Q: What is the target, and where is the site?

A: It is a bacterial protein with an NADPH-dependent FMN reductase-like domain. The site includes an exposed strand, a neighbouring helix and tryptophan-rich loops.

Q: The target sequence is: MPPYRPREIAMPDHVLVLYGSYRSDRQGIRLADYLVRAFADRGATAELIDAKAIGLPMLDRMYKEYPAGTAPAALEELAGKIRAADAFVFVTGEYNWGQQPGLKNLTDHFLEEWFWRPAAIASYSAGRLAGAHASVAWHGTLTEMAWW

The starting minibinder is: GLVDMRVYFNGRADDDDEPRNVLVLDEEVSPDELVDKALEAARAFAEIIAGADDEEELDERLERFAERLSQ

Co-folded model of the target and the binder:
């Protein structure tokens, strides 16, 4: 039986801020960087996961589909980071098809590694509706993919 | 500017064929509000997971938390 936590424990939670755009103008990277700093300013730790910088291949096999010891090193490293985080923030902008392809490709590589942690979607655009179309599309995607 | 924020908890699956995520919050917020709410959610979720003895109690605690956030 876990003991009661003191009411005043501020959890310096470790958060992954995930950004998937491959676009050269990368407006969302500034938001992602701001969020990482803002978490740190509050005593948490945060790490930017930049799909373009990692260079994930187009999805072929999900991480869970690899026999033990055979997954590419990039997927093993990313799986470890996902498992270690207490929460996720997905930073996405509106795109012609409603979702950023790079971020969707990243999230499609993993399933169980996301389970039992809260996730937030932060969407943006230049308009008054602030990326509402991308946020709606990601809601449908996460629901259909049975985000655990 | 403002961003759209949605917060999900990874909810209990009643069976492995139909897992659920619980949408807890859906609003426009500043990036600073997003960070504050994300940390609140992470803390609350960690407490809910650590404090529940079984899946039924876990579901009850998640429901109460979602009700608090919807005010």
């Amino acid at each position: 039986m876990p003991p009661y936590r003191p009411r005043e424990i501020a959890m310096p939670d470790h958060v992954l801020v995930l950004y998937g755009s491959y676009r050269s103008d990368r407006q969302g990277i500034r938001l992602a960087d701001y969020l990482v700093r803002a978490f740190a300013d509050r005593g948490a730790t945060a790490e930017l996961i930049d799909a373009k910088a990692i260079g994930l291949p187009m999805l072929d096999r999900m991480y869970k589909e690899y026999p033990a010891g055979t997954a590419p090193a990039a997927l093993e490293e990313l799986a470890g980071k996902i498992r270690a985080a207490d929460a996720f923030v997905f930073v996405t902008g509106e795109y012609n098809w409603g979702q950023q392809p790079g971020l969707k490709n990243l999230t499609d590589h993993f399933l169980e590694e996301w389970f039992w942690r809260p996730a937030a979607i932060a969407s943006y655009s230049a308009g008054r509706l602030a990326g509402a179309h991308a946020s709606v599309a990601w809601h449908g995607t996460l629901t259909e993919m049975a985000w655990w | 500017g403002l961003v759209d924020m949605r917060v999900y908890f990874n909810g209990r699956a009643d069976d492995d064929d139909e897992p659920r995520n619980v949408l807890v919050l859906d609003e426009e917020v500043s990036p600073d509000e997003l960070v504050d709410k994300a940390l609140e959610a992470a803390r609350a979720f960690a407490e809910i997971i650590a404090g529940a003895d079984d899946e039924e109690e876990l579901d009850e605690r998640l429901e109460r938390f979602a009700e608090r956030l919807s005010q």

How do they meet?

A: The binder's first strand pairs with target A119, I121 and S123, while its first helix lies against target Y34, F39 and R42. All structures and outcomes here are model predictions, untested by experiment.

Q: The first mutant has binder swaps V3Y, R20P and A42W. The old residues only graze the target, A42 near target D13 and D86. Is it tighter or looser than the start?

A: Neither; predicted affinity is similar. The pose shifts, Y3 meets target L31 and Y124, and W42 meets target F39 and P118. Contacts lost elsewhere may offset these. The start remains the running best.

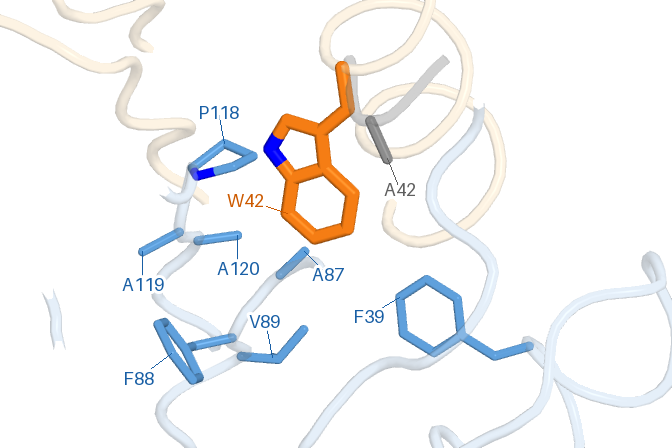
A42W near target F39, A87 and P118, with the old side chain gray, the new orange and target residues blue. In every panel, a dashed line is a polar contact in that particular model; some don't hold up in repeat predictions, and the text doesn't count them.

Q: Binder F9 rests on target P118, and L23 brushes target H139. With F9P and L23I, would binding remain the same?

A: Yes, roughly, in the model. Neither new residue holds a contact and the pose moves, so the phenylalanine seems dispensable here.

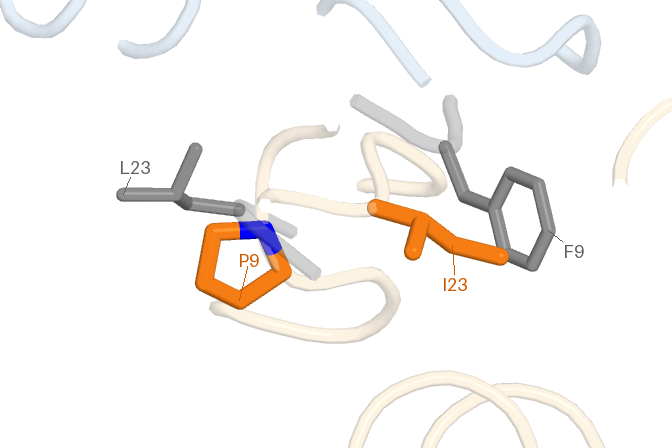
F9P and L23I, with the old binder overlaid on the new pose and no target residue close enough to draw.

Q: Binder M5 grazes target A120 and I121, and P19 lies on target A146 and W148. Do M5S and P19N tighten or loosen the modelled complex?

A: Neither. S5 skims target I121, and N19 hydrogen-bonds to the backbone of target T143, perhaps an even trade for the lost packing.

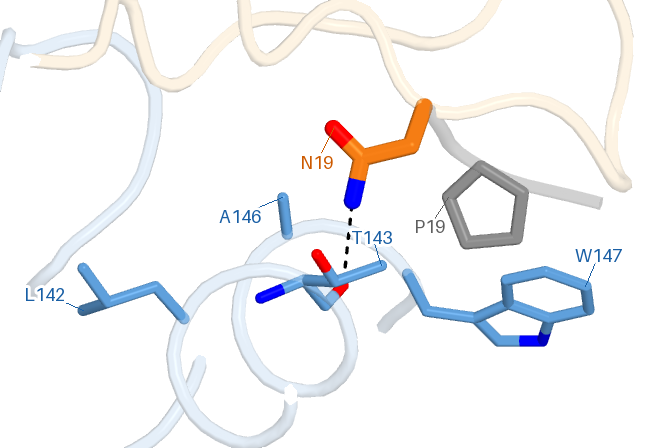
P19N near target T143, A146 and W147, with the old binder overlaid on the new pose.

Q: Binder V7 just reaches target A119 and A120, while D26 has no lasting contact. Tighter or looser after V7L and D26N?

A: Much tighter, by prediction, making this the running best. L7 settles on target A120, and binder N21 gains target W148. The longer leucine plausibly fills a hydrophobic gap, though N26, still without a partner, could help by removing charge.

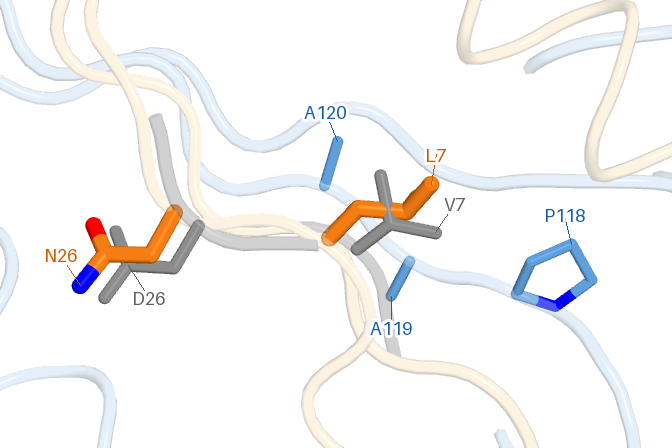
V7L and D26N, with target P118, A119 and A120.

Q: Binder G11 has no steady partner, A38 touches target F39, and A42 grazes target D13 and D86. Is the G11T, A38T, A42R mutant a tighter or looser binder?

A: Predicted tighter, and all three carry forward. Binder R42 forms salt bridges with both aspartates, T11 meets target W116, and T38 keeps target F39. Charge pairing is a likely contributor, but no swap is isolated.

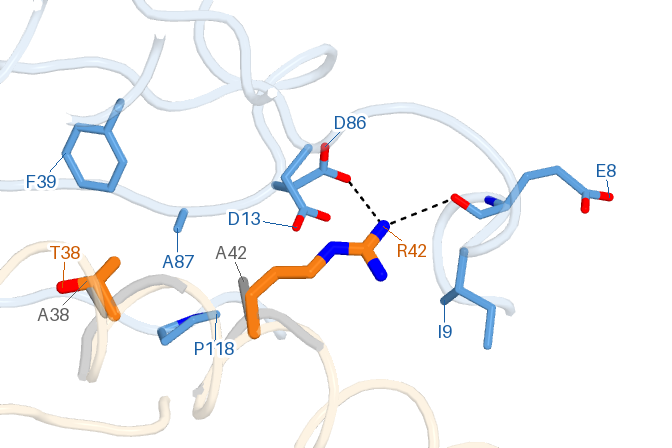
A42R and A38T, with target D13, F39 and D86.

Q: Binder R42 holds those aspartates, and L58 brushes target W116. With R42K and L58Y, would binding stay the same?

A: No, it is expected to decrease. K42 keeps only the bridge to target D13, Y58 has no steady contact, and binder N10 and T11 lose target W116. Arginine's broad charged head may span two acids better than lysine's tip.

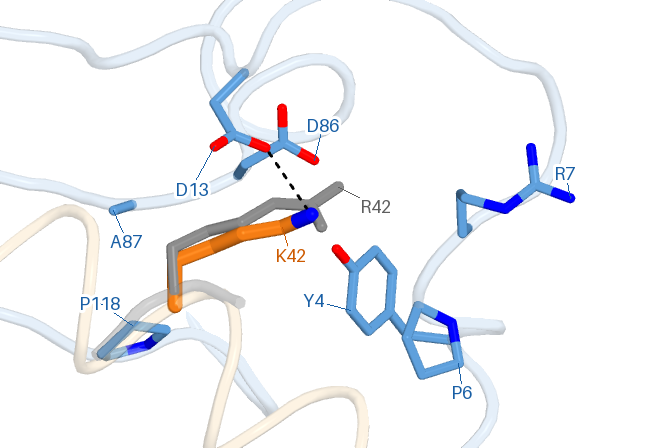
R42K, with target D13, D86 and A87.

Q: Binder D4 pairs with the backbone of target S123, R12 grazes target F115 and W116, and I49 lies on that tryptophan. What do D4R, R12P and I49K do to the modelled complex?

A: They tighten it and join the running best. In a shifted pose, R4 adds packing on target S123, P12 sits against both aromatics, and K49 keeps target W116. Binder Y8 gains target W147, and N10 gains target W114. Proline's ring may suit those flat faces, though credit is shared.

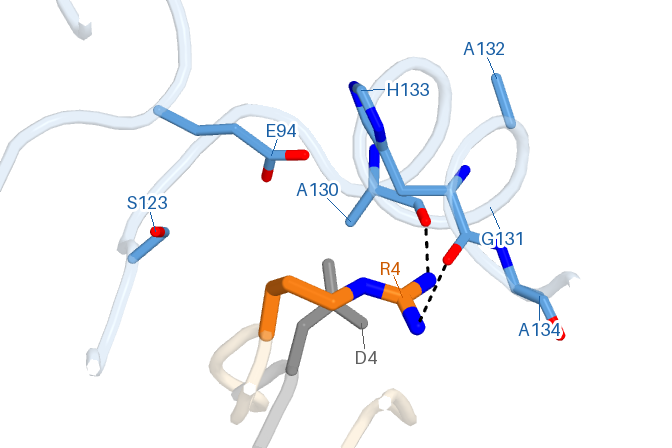
D4R, with target E94, S123 and H133.

Q: Binder P12 has that aromatic seat, E18 has no stable contact, and R20 skims target L142. Tighter or looser after P12A, E18D and R20L?

A: Looser, the model says. A12 still touches both aromatics, and D18 and L20 hold nothing. The pose moves, and binder Y8 and N21 lose interactions with target W147, possibly because proline's rigidity is gone.

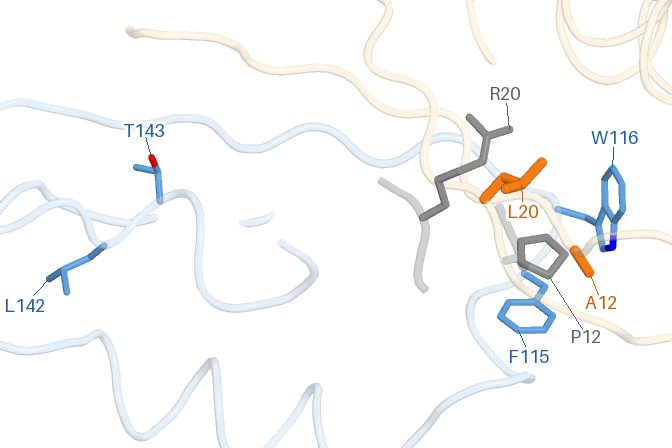
P12A and R20L, with target F115, W116 and L142.

Q: Binder R6 touches target I121 and hydrogen-bonds to the backbone of target W147. P31 lies on target L31 and Y34, and L39 on target D13, F39 and R42. Is R6N, P31I, L39W tighter or looser?

A: Predicted looser. N6 keeps only its strand pairing, I31 trades target L31 for L35, and W39 retains only target D13, adding a hydrogen bond. Lost arginine reach or lost helix packing could be responsible.

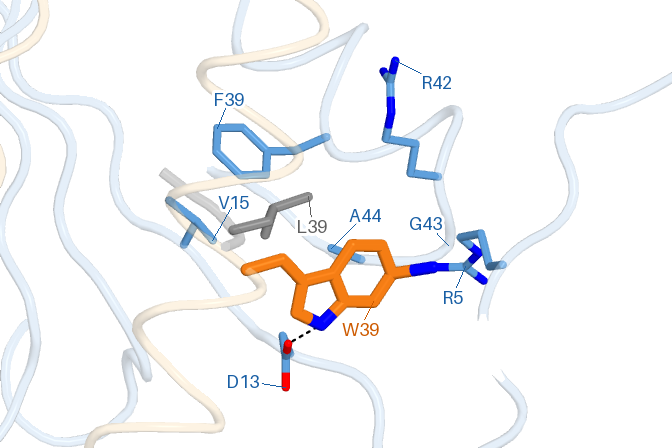
L39W, with target D13, F39 and R42.

Q: Binder V22 has no steady contact, F45 touches target W116 and R117, and K49 touches target W116. Would binding hold with V22T, F45L and K49R?

A: Yes, computed binding is about the same. All keep their contact patterns, suggesting this tryptophan accepts various long or hydrophobic neighbours. The running best stays.

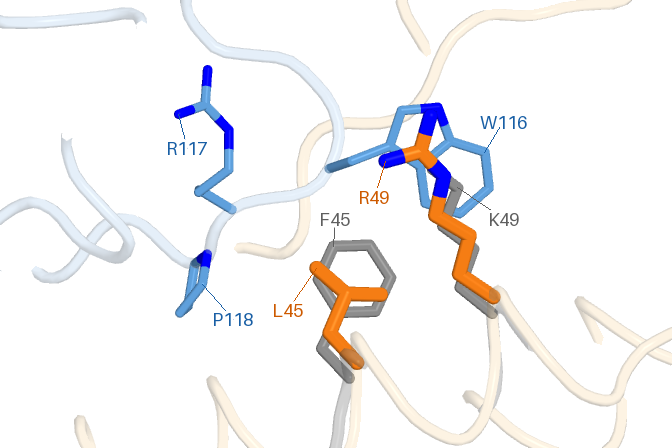
F45L and K49R, with target W116, R117 and P118.

Q: Binder R4 pairs with and leans on target S123, while E18 is free. Do R4S and E18M tighten or loosen the modelled complex?

A: Neither. S4 keeps the backbone bond without the packing, and M18 reaches target M145. Arginine therefore seems optional at position 4.

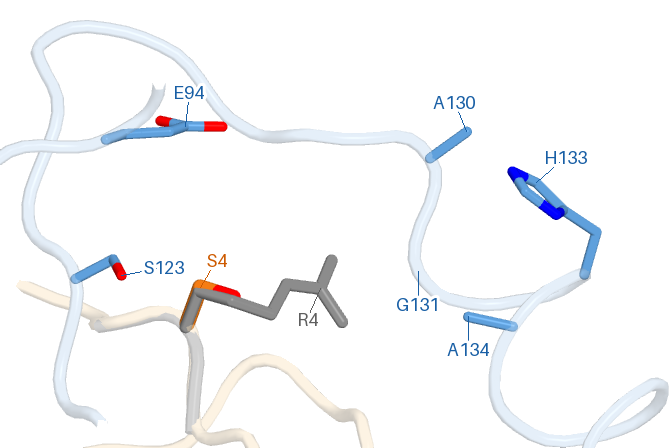
R4S, with target E94, S123 and H133.

Q: Binder F9 touches target P118, and P19 now rests on target L111 and F115. Tighter or looser after F9Y and P19F?

A: Neither, really, by prediction. Y9 makes only glancing contact. F19 adds target A146 and W147, but binder Y8 and N10 lose that tryptophan, perhaps cancelling the gain.

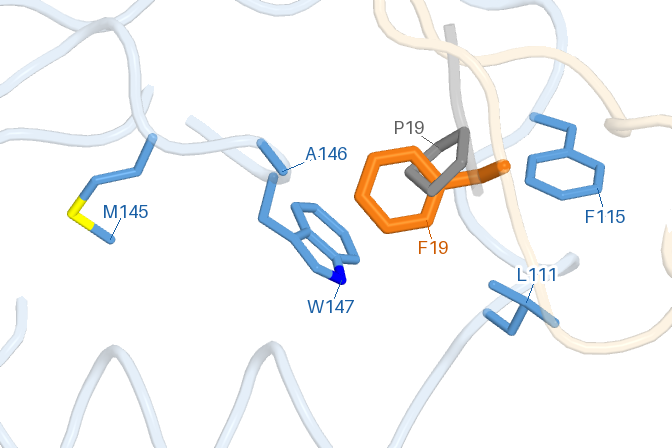
P19F, with target L111, F115 and W147.

Q: Besides F9 on target P118, binder L23 grazes target W138, and V35 nestles against target A38, F39 and R42. How does F9K, L23I, V35Q compare?

A: It is predicted to be far looser, with a shifted pose. K9 loses contact, I23 meets target H139, and Q35 hydrogen-bonds to target R42. Since F9P with L23I is tolerated in the starting design, suspicion falls on polar glutamine in a largely hydrophobic spot, or on the lysine's charge.

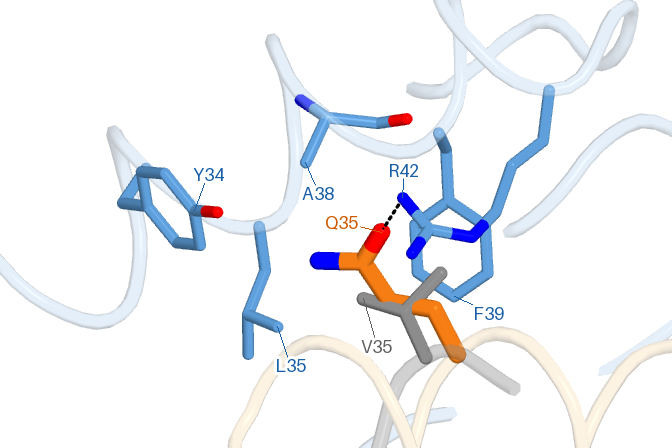
V35Q, with target L35, A38, F39 and R42.

Q: Binder R6 reaches target I121 and W147. N10 sits among target W114, F115 and W147 and pairs with the backbone of target W116, while S70 is free. Would binding stay the same with R6Q, N10E and S70D?

A: No, it is expected to fall sharply. Q6 and E10 keep their backbone bonds but lose target W147, and E10 loses target W114 too. D70 has no partner. An acid may fit poorly among these rings.

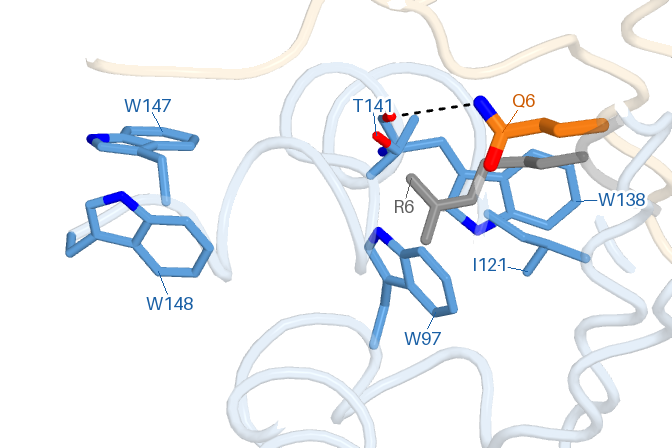
R6Q, with target I121, W138 and W147.

Q: Binder L7 lies on target A120, and N10 occupies that aromatic cluster. Do L7V and N10G tighten or loosen the modelled complex?

A: They loosen it greatly, and the pose moves. V7 still touches target A120, but G10 keeps only its backbone bond. Glycine probably leaves a gap and a floppier strand, and undoing V7L may cost as well.

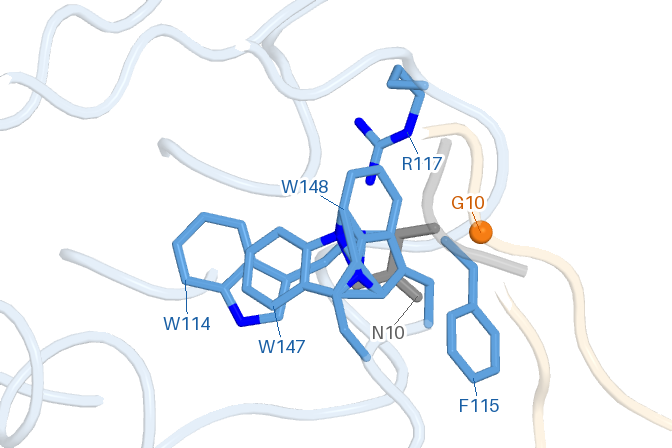
N10G, with target W114, F115 and W147.

Q: Binder F9 touches target P118, L34 fits against target L35, V89 and A122, and F45 touches target W116 and R117. Tighter or looser after F9Q, L34Y and F45Y?

A: Far looser by prediction, with no reliable pose from which to read contacts. One guess is that tyrosine is too bulky for the space L34 fills.

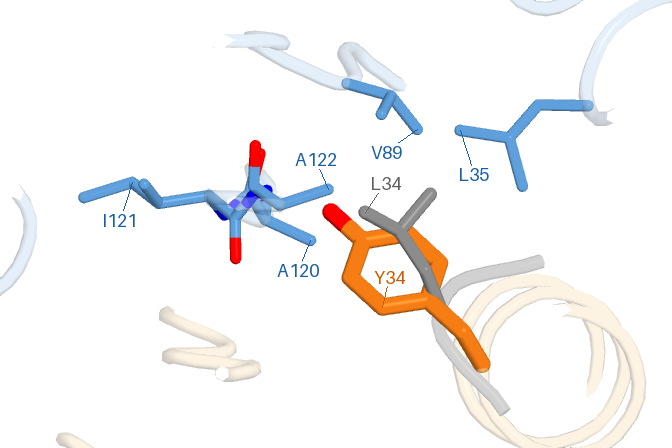
L34Y, with target L35, V89 and A122.

Q: Binder D16 has no steady contact, R20 skims target L142, and L23 skims target W138. Is D16V, R20Y, L23M tighter or looser?

A: Predicted looser. Only Y20 grazes the target, at W148. Binder R6, Y8 and N10 each lose some packing, but the swapped residues' own contacts do not explain why.

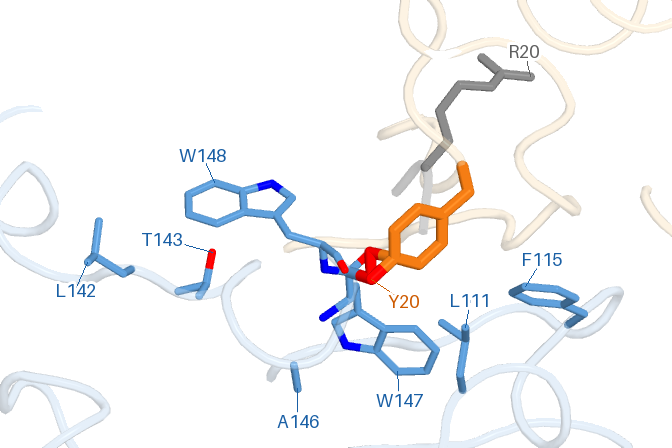
R20Y, with target L142, W147 and W148.

Q: Which design is best overall?

A: The one carrying D4R, V7L, G11T, R12P, D26N, A38T, A42R and I49K, with a confidently modelled interface and much tighter predicted binding than the start.

Its sequence is: GLVRMRLYFNTPADDDDEPRNVLVLNEEVSPDELVDKTLEARRAFAEIKAGADDEEELDERLERFAERLSQ

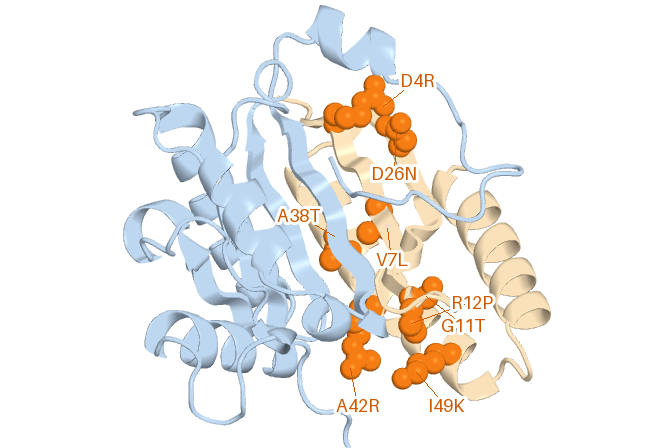
The final complex, with the target pale blue, the binder pale orange and changed side chains as orange spheres.

Q: What does this target want from a binder?

A: The predictions favor a strand paired through binder positions 4, 6, 8 and 10, with leucine at 7 against target A120. They favor R6, Y8, N10 and P12 along the aromatic patch of target W114, F115, W116 and W147. On the binder's helix, they favor aliphatic residues at 34, 35 and 39, acids at 32 and 36 facing target R42, and arginine at 42 for target D13 and D86. Binder positions 4, 19 and 49 look more forgiving.

Because swaps come in groups, the cautions are inferences: avoid shortening R6, glycine or an acid at 10, a large aromatic at 34 or 39, a polar residue at 35, and lysine at 42.